The target is a ubiquinone-binding protein from Hahellaceae, or possibly one domain of it.

Target sequence: MRTPMQMFELVNDVEAYPKFLPWCRQVAVLSAGERAMTASLTVGKGRVLHSFTTRNTLSPHESIHMQLVDGPLSRLQGTWQFKPLGAEGCRVTLSLDYGLSGRLSSFAAEPLLQSMAGEVMDAFIKRAGELY

Starting nanobody (VHH) sequence: QVQLVESGGGLVQAGGSLRLSCAASGAFSSIYVMTWFRQAPGKEREFVAAVFPSDGSTTYLPSVKGRFTISRDNAKNTVYLQMSSLKPEDTAVYYCGGVPANSRSGRADRIYWGQGTQVTVSS

Folding the sequences together gives this model.
Amino acid sequence: MRTPMQMFELVNDVEAYPKFLPWCRQVAVLSAGERAMTASLTVGKGRVLHSFTTRNTLSPHESIHMQLVDGPLSRLQGTWQFKPLGAEGCRVTLSLDYGLSGRLSSFAAEPLLQSMAGEVMDAFIKRAGELY
Amino acid sequence: QVQLVESGGGLVQAGGSLRLSCAASGAFSSIYVMTWFRQAPGKEREFVAAVFPSDGSTTYLPSVKGRFTISRDNAKNTVYLQMSSLKPEDTAVYYCGGVPANSRSGRADRIYWGQGTQVTVSS
């Protein structure tokens, strides 16, 4: 039903995230090119907000690698992969690797990040059904 | 159409300071986020700092955090980059960027760029 191109473009359209990710309050694309994007995401629940600035390295229709530039973590790396599944389908995976440094800001961000990681794939699959 | 003009670059010794300015003209109300990027010879353009209009929040490249301060003056449609404790590795052309409020596209051609201003830090 949905191709690697369609799923890649859905995930890469980060400015749409506030429309369907309830933890995502704001997104700004600060720079964009064919192979790279810098984006800033503000996420939170209630009064607690955290901002993450990432540099995303793009392999169009194949993968998106995200690396932390600035945020409340000692490190954050993520990889989206988009593999063909038959002629018209796509297998989408997200791998996250992050570290806490014992900084106070890291303690506040971890529960939100874990909640996001547990729910993000379902949200994107639901969004794909709304668009495609 | 928005035009961005950087100024304030120059030659400075290590440990010195410079203040870069970026004046915006044209349809400035369409600009949502102001940024600074830099490009050293032979390297890709690198994010330096951004300021968000909604709450005045800022984000920085880690290697400049604590040394550089981005700020904006809405009355003058101007963004500044105060640079202190400059190091030779800060040598680059510094570009001001303007991110439009309309989020239809995340492509490079929808972000406005200035012409750049050279910063050279001698050791």
């Amino acid at each position: 039903m949905r191709t690697p191109m369609q799923m890649f473009e859905l995930v890469n359209d980060v400015e749409a995230y506030p429309k369907f990710l309830p933890w995502c309050r704001q997104v700004a694309v600060l720079s964009a090119g064919e192979r790279a994007m810098t984006a800033s995401l503000t996420v939170g629940k209630g009064r607690v907000l955290h901002s993450f600035t990432t540099r995303n390295t793009l392999s169009p229709h194949e993968s998106i690698h995200m690396q932390l530039v600035d945020g409340p973590l000692s490190r954050l790396q993520g990889t989206w992969q988009f593999k063909p599944l038959g002629a018209e389908g796509c297998r989408v995976t997200l791998s996250l690797d992050y570290g806490l440094s014992g900084r106070l800001s890291s303690f506040a961000a971890e529960p939100l990040l874990q909640s996001m990681a547990g729910e993000v794939m379902d949200a994107f699959i639901k969004r794909a059904g709304e668009l495609y | 159409q928005v035009q961005l003009v950087e100024s304030g670059g120059g030659l400075v010794q290590a440990g010195g300071s410079l203040r870069l300015s970026c004046a915006a003209s044209g349809a400035f109300s369409s600009i949502y986020v102001m940024t600074w990027f830099r490009q050293a010879p032979g390297k890709e353009r690198e994010f330096v700092a951004a300021v968000f209009p909604s709450d005045g929040s800022t984000t920085y490249l880690p290697s400049v955090k604590g040394r550089f301060t981005i700020s904006r003056d809405n009355a003058k449609n101007t963004v500044y980059l105060q640079m202190s404790s400059l190091k030779p590795e800060d040598t680059a052309v510094y570009y001001c960027g303007g991110v439009p409020a309309n989020s239809r596209s995340g492509r490079a051609d929808r972000i406005y760029w200035g012409q750049g201003t050279q910063v050279t830090v001698s050791s």

The site lies mainly on target strands, with Glu15 on a helix. The nanobody's framework and CDR loops surround target Leu30, while its Glu44, Lys65 and Arg110 form salt bridges with target Arg55, Asp70 and Glu15, respectively. Numbering is sequential along each chain, not by an antibody scheme.

All structures and effects on binding here come from computation, not laboratory tests. Each candidate changes the nanobody and is compared with the baseline, the best design so far.

Problem. Where does a candidate with Tyr32→Phe and Val33→Trp stand against the baseline?

Solution. Far behind in predicted binding. In the baseline, these CDR1 residues rest on target Ala28 and Leu30, respectively. The candidate cannot be placed reliably, so its contacts are unknown. Tryptophan may be too bulky for valine's place, but the two changes cannot be separated.

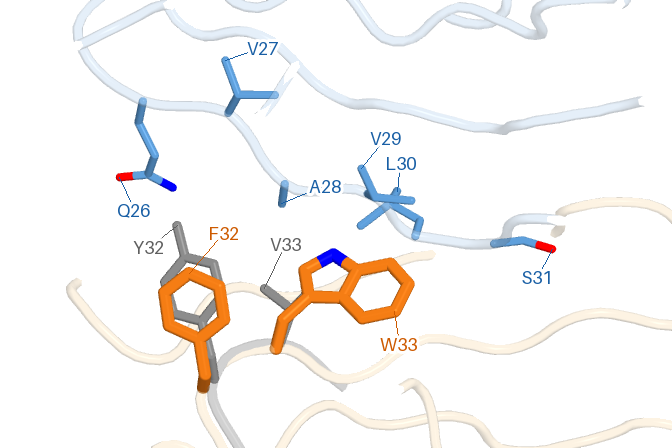
Tyr32→Phe and Val33→Trp near target Ala28 and Leu30, with old side chains gray, new ones orange and target residues blue. Each close-up shows one of several predicted models, with close polar atoms joined by dashes; a bond that most other predictions lack is treated as absent in the text.

Problem. Say what Phe52→Ser with Ser103→Tyr does to the interaction.

Solution. It loosens the modelled interaction greatly. Phe52 in CDR2 lies against target Ala28 and Ser40, and Ser103 in CDR3 grazes target Glu15. No dependable complex emerges. Losing a ring at one position or adding one at the other could be responsible.

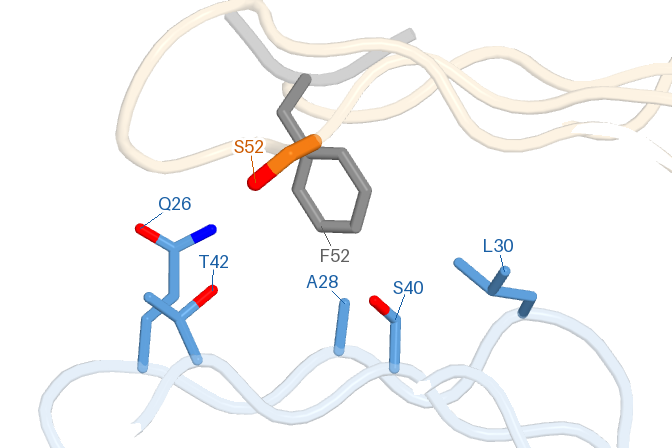
Phe52→Ser near target Ala28 and Ser40.

Problem. Label Phe52→Asn with Ser54→Gln as gain, loss or neutral.

Solution. A large predicted loss, with no trustworthy placement. Ser54 in CDR2 only brushes target Gln26, so suspicion falls on replacing the Phe52 ring with a smaller, polar amide, though neither change is tested alone.

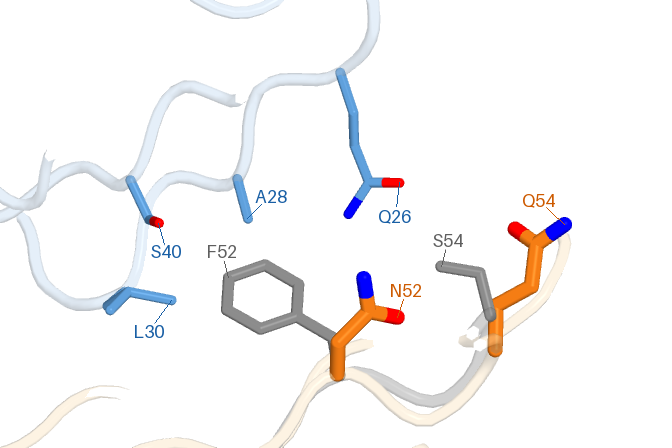
Phe52→Asn and Ser54→Gln near target Gln26, Ala28 and Ser40.

Problem. What consequence does Val33→Tyr have for binding?

Solution. Predicted binding becomes much weaker. Valine's contact with target Leu30 gives way to an unresolved interface. This single change suggests that position 33 lacks room for an aromatic ring, which would also fit the tryptophan result.

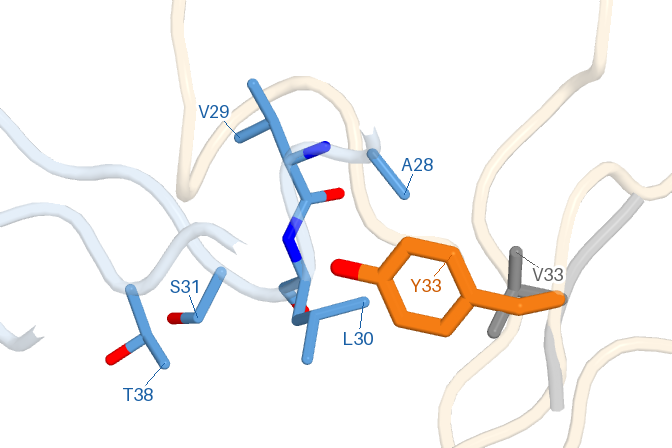
Val33→Tyr beside target Leu30.

Problem. Would Thr59→Leu with Ser105→Thr leave the nanobody binding any differently?

Solution. Yes, far more weakly in the prediction. Thr59 in CDR2 hydrogen-bonds to target Thr53 and Asp70, while Ser105 in CDR3 hardly reaches target Glu15. The candidate's position is uncertain. Leucine's side chain cannot form hydrogen bonds, a plausible but unisolated cause.

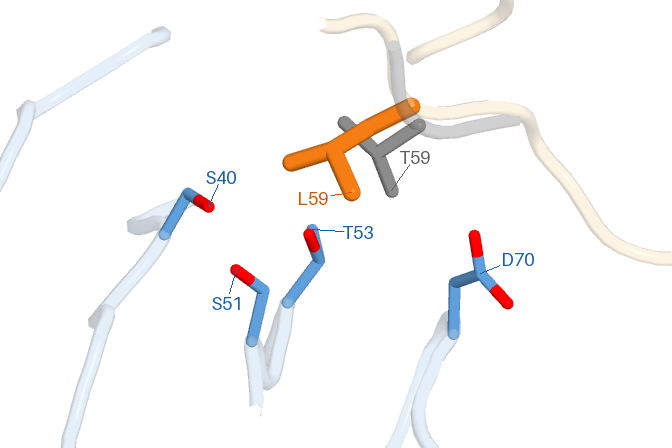
Thr59→Leu near target Thr53 and Asp70.

Problem. Evaluate Tyr32→His with Arg110→Asn: better, worse or equivalent?

Solution. A much worse predicted binder, with no settled binding mode. Histidine offers a smaller, more polar ring to target Ala28, and neutral asparagine cannot keep the salt bridge from CDR3 to target Glu15. Either could matter.

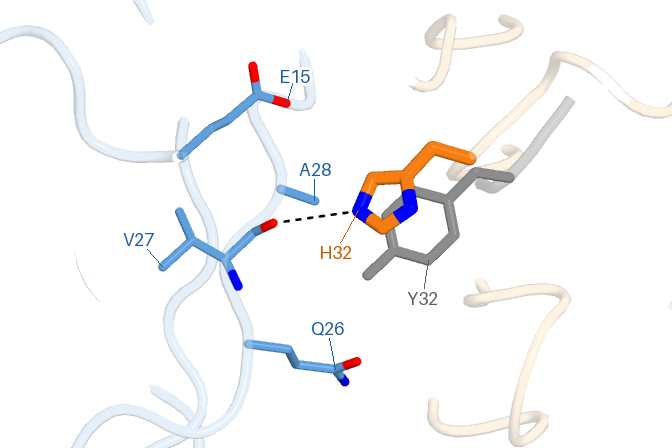
Tyr32→His near target Gln26 and Ala28, with Glu15 also drawn.

Problem. Where does Thr59→Arg stand against the baseline?

Solution. Ahead in predicted binding. Threonine's hydrogen bonds to target Thr53 and Asp70 give way to arginine's bonds with target Ser40 and Ser51, plus packing on Ser51. Nanobody Phe52 loses its contact with target Ser40. A long hydrogen-bond donor seems to suit this polar patch. Arg59 joins the baseline.

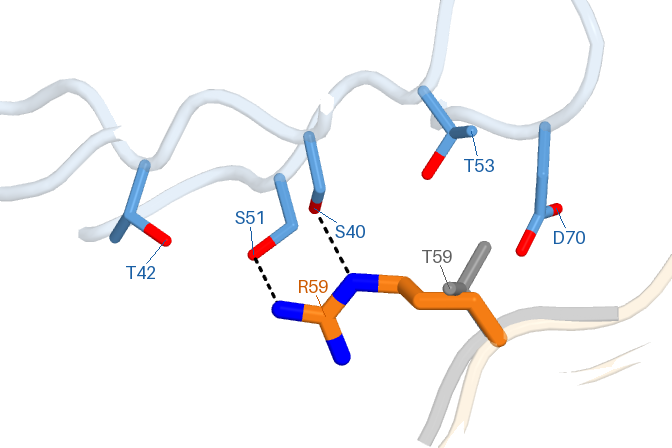
Thr59→Arg among target Ser40, Ser51, Thr53 and Asp70.

Problem. Say what Phe52→Glu with Ser103→Tyr does to the interaction.

Solution. It loosens the modelled interaction severely, leaving no credible complex. Glutamate puts a charge where phenylalanine covers the methyl group of target Ala28, probably a poor match. However, tyrosine again replaces a serine at the fringe of target Glu15 and may share responsibility.

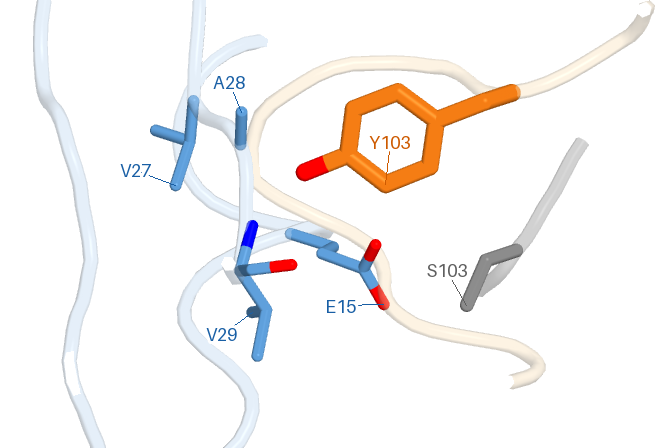
Ser103→Tyr near target Glu15.

Problem. Label Tyr32→Asp with Asn102→Arg as gain, loss or neutral.

Solution. A large predicted loss. In this baseline, Tyr32 hydrogen-bonds to target Gln26 and lies against Gln26 and Ala28, while Asn102 in CDR3 has no steady partner. The new contacts cannot be read reliably. Short, charged aspartate probably cannot replace the ring's packing, though arginine may contribute.

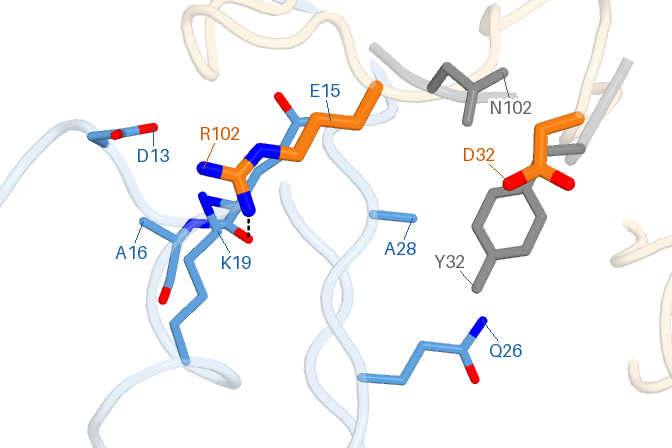
Tyr32→Asp and Asn102→Arg with target Glu15, Gln26 and Ala28.

Problem. What consequence does Phe52→Trp with Ile111→Asn have for binding?

Solution. Predicted binding becomes stronger. The ring at 52 moves its contact from target Ala28 to Ser40. In CDR3, isoleucine's packing on target Ser31 is replaced by asparagine's hydrogen bonds to the backbone of target Val29 and Leu30, something an amide side chain does well. Nanobody Arg59 also rearranges, exchanging its earlier hydrogen bonds for one to the target Ser51 backbone and settling against Asp70. Neither change can take sole credit, and both join the baseline.

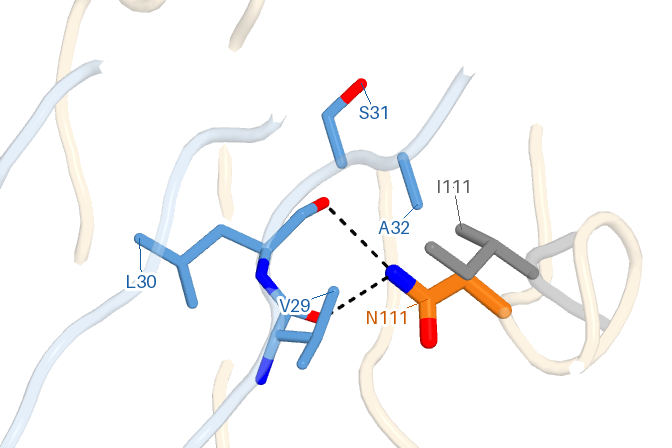
Ile111→Asn beside target Val29, Leu30 and Ser31.

Problem. Would Gly106→Leu with Asn111→Ser leave the nanobody binding any differently?

Solution. Yes, far more weakly by prediction, and its placement is unclear. Serine may be too short to keep asparagine's bonds to the backbone of target Val29 and Leu30. Gly106 has no lasting target contact, but leucine there could distort CDR3.

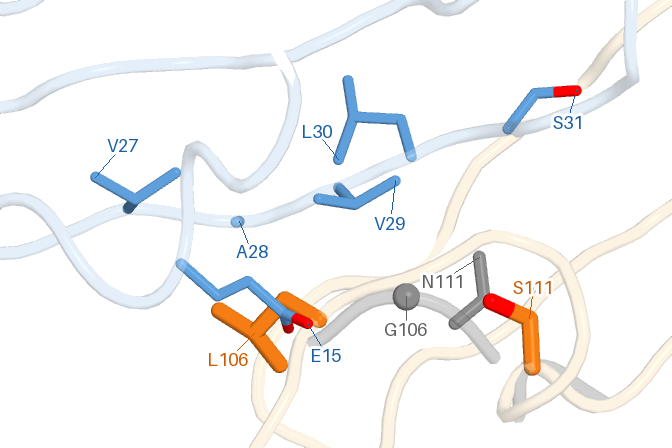
Gly106→Leu and Asn111→Ser with target Val29 and Leu30.

Problem. Evaluate Ala108→Asn: better, worse or equivalent?

Solution. A worse predicted binder. In the baseline, this CDR3 alanine only skims target Ala32, whereas asparagine rests against it. The added contact does not explain the decline, but shows that touching more need not help.

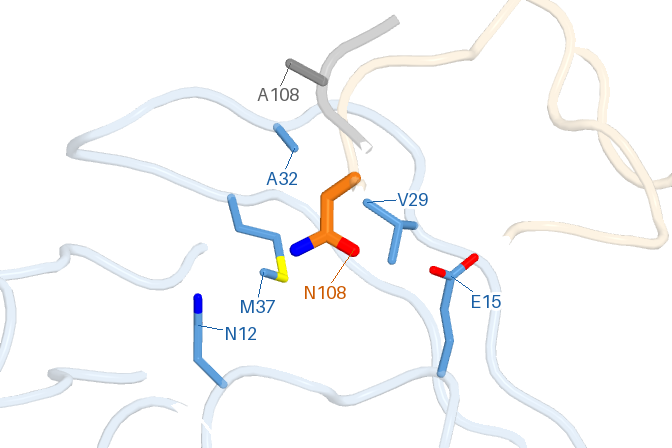
Ala108→Asn beside target Ala32.

Problem. Where does Arg59→Tyr stand against the baseline?

Solution. Far behind in predicted binding, without a reliable complex. Arginine bonds to the backbone of target Ser51 and lies against acidic Asp70. Tyrosine is uncharged and stiffer, and its ring may not fit where both threonine and arginine can form hydrogen bonds.

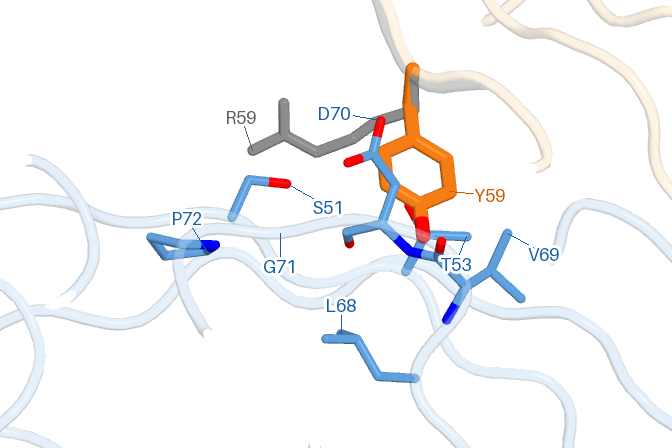
Arg59→Tyr near target Ser51 and Asp70.

Problem. Say what Tyr32→Phe with Ser103→Pro does to the interaction.

Solution. It tightens the modelled interaction. In this baseline, Tyr32 hydrogen-bonds to the backbone of target Val27 and touches Ala28; phenylalanine gives up the bond and covers target Gln26 and Ala28. Proline exchanges serine's hydrogen bond to target Glu15 for packing against it, and may stiffen CDR3. Their separate contributions are unknown, and both join the baseline. The result also points to Val33→Trp as the likelier problem in the first candidate.

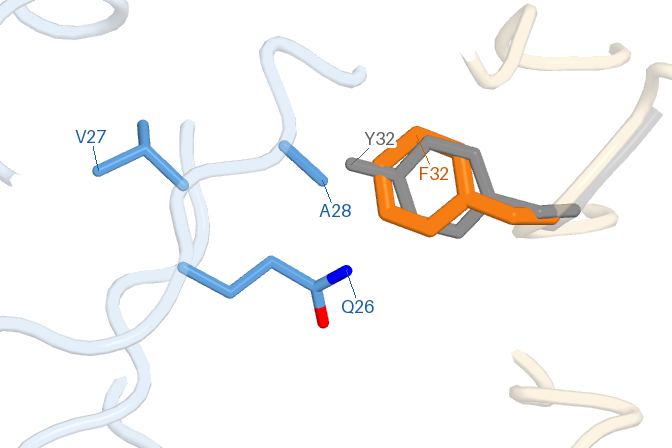
Tyr32→Phe beside target Gln26, Val27 and Ala28.

Problem. Label Phe32→Trp with Thr35→Ala as gain, loss or neutral.

Solution. A large predicted loss, with the interface undetermined. Tryptophan may crowd target Gln26 and Ala28, where phenylalanine fits, while shortening Thr35 in CDR1 may leave a gap beside target Leu30. The baseline is unchanged.

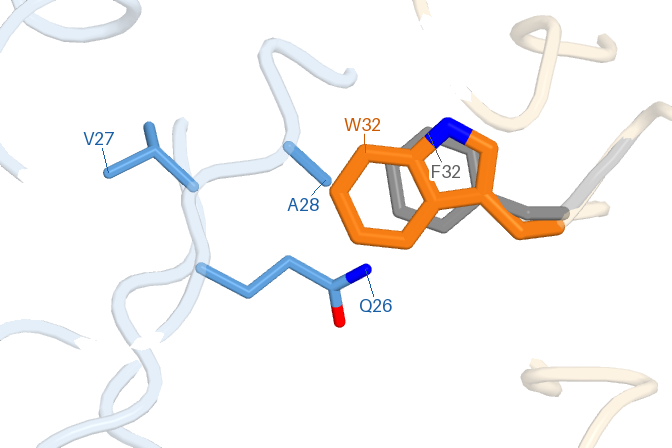
Phe32→Trp near target Gln26 and Ala28.

The best design carries Tyr32→Phe, Phe52→Trp, Thr59→Arg, Ser103→Pro and Ile111→Asn. It is predicted to bind far better than the starting nanobody, with a confidently modelled interface.

Final sequence: QVQLVESGGGLVQAGGSLRLSCAASGAFSSIFVMTWFRQAPGKEREFVAAVWPSDGSTRYLPSVKGRFTISRDNAKNTVYLQMSSLKPEDTAVYYCGGVPANPRSGRADRNYWGQGTQVTVSS

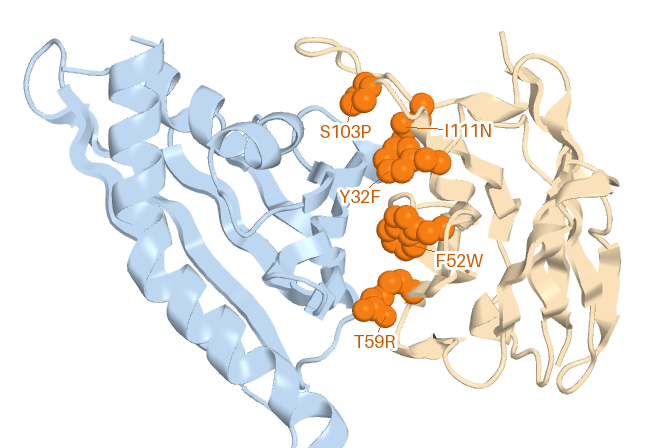
The final complex, with the target pale blue, the nanobody pale orange and side chains that differ from the start as orange spheres.

The predictions favor close packing around target Leu30, supplied by nanobody Val33, Thr35, Phe37, Phe47 and Val99. They favor phenylalanine at nanobody position 32 over target Gln26 and Ala28, tryptophan at 52 against target Ser40, an amide at 111 for the target Val29 and Leu30 backbone, and proline at 103 against target Glu15, although these four arrive in pairs. The clearest single preference is for long, positive arginine at 59, between target Ser51 and Asp70. The three original salt bridges persist, as does the backbone hydrogen bond between nanobody Tyr60 and target Asp70.

The predictions argue against aromatic bulk at nanobody position 33, tyrosine at 59 and asparagine at 108. Less certainly, because other changes accompany them, they disfavor small or acidic residues at 52, histidine, aspartate or tryptophan at 32, leucine at 59, tyrosine at 103, shortening Thr35 or Asn111, and removing the charge of Arg110.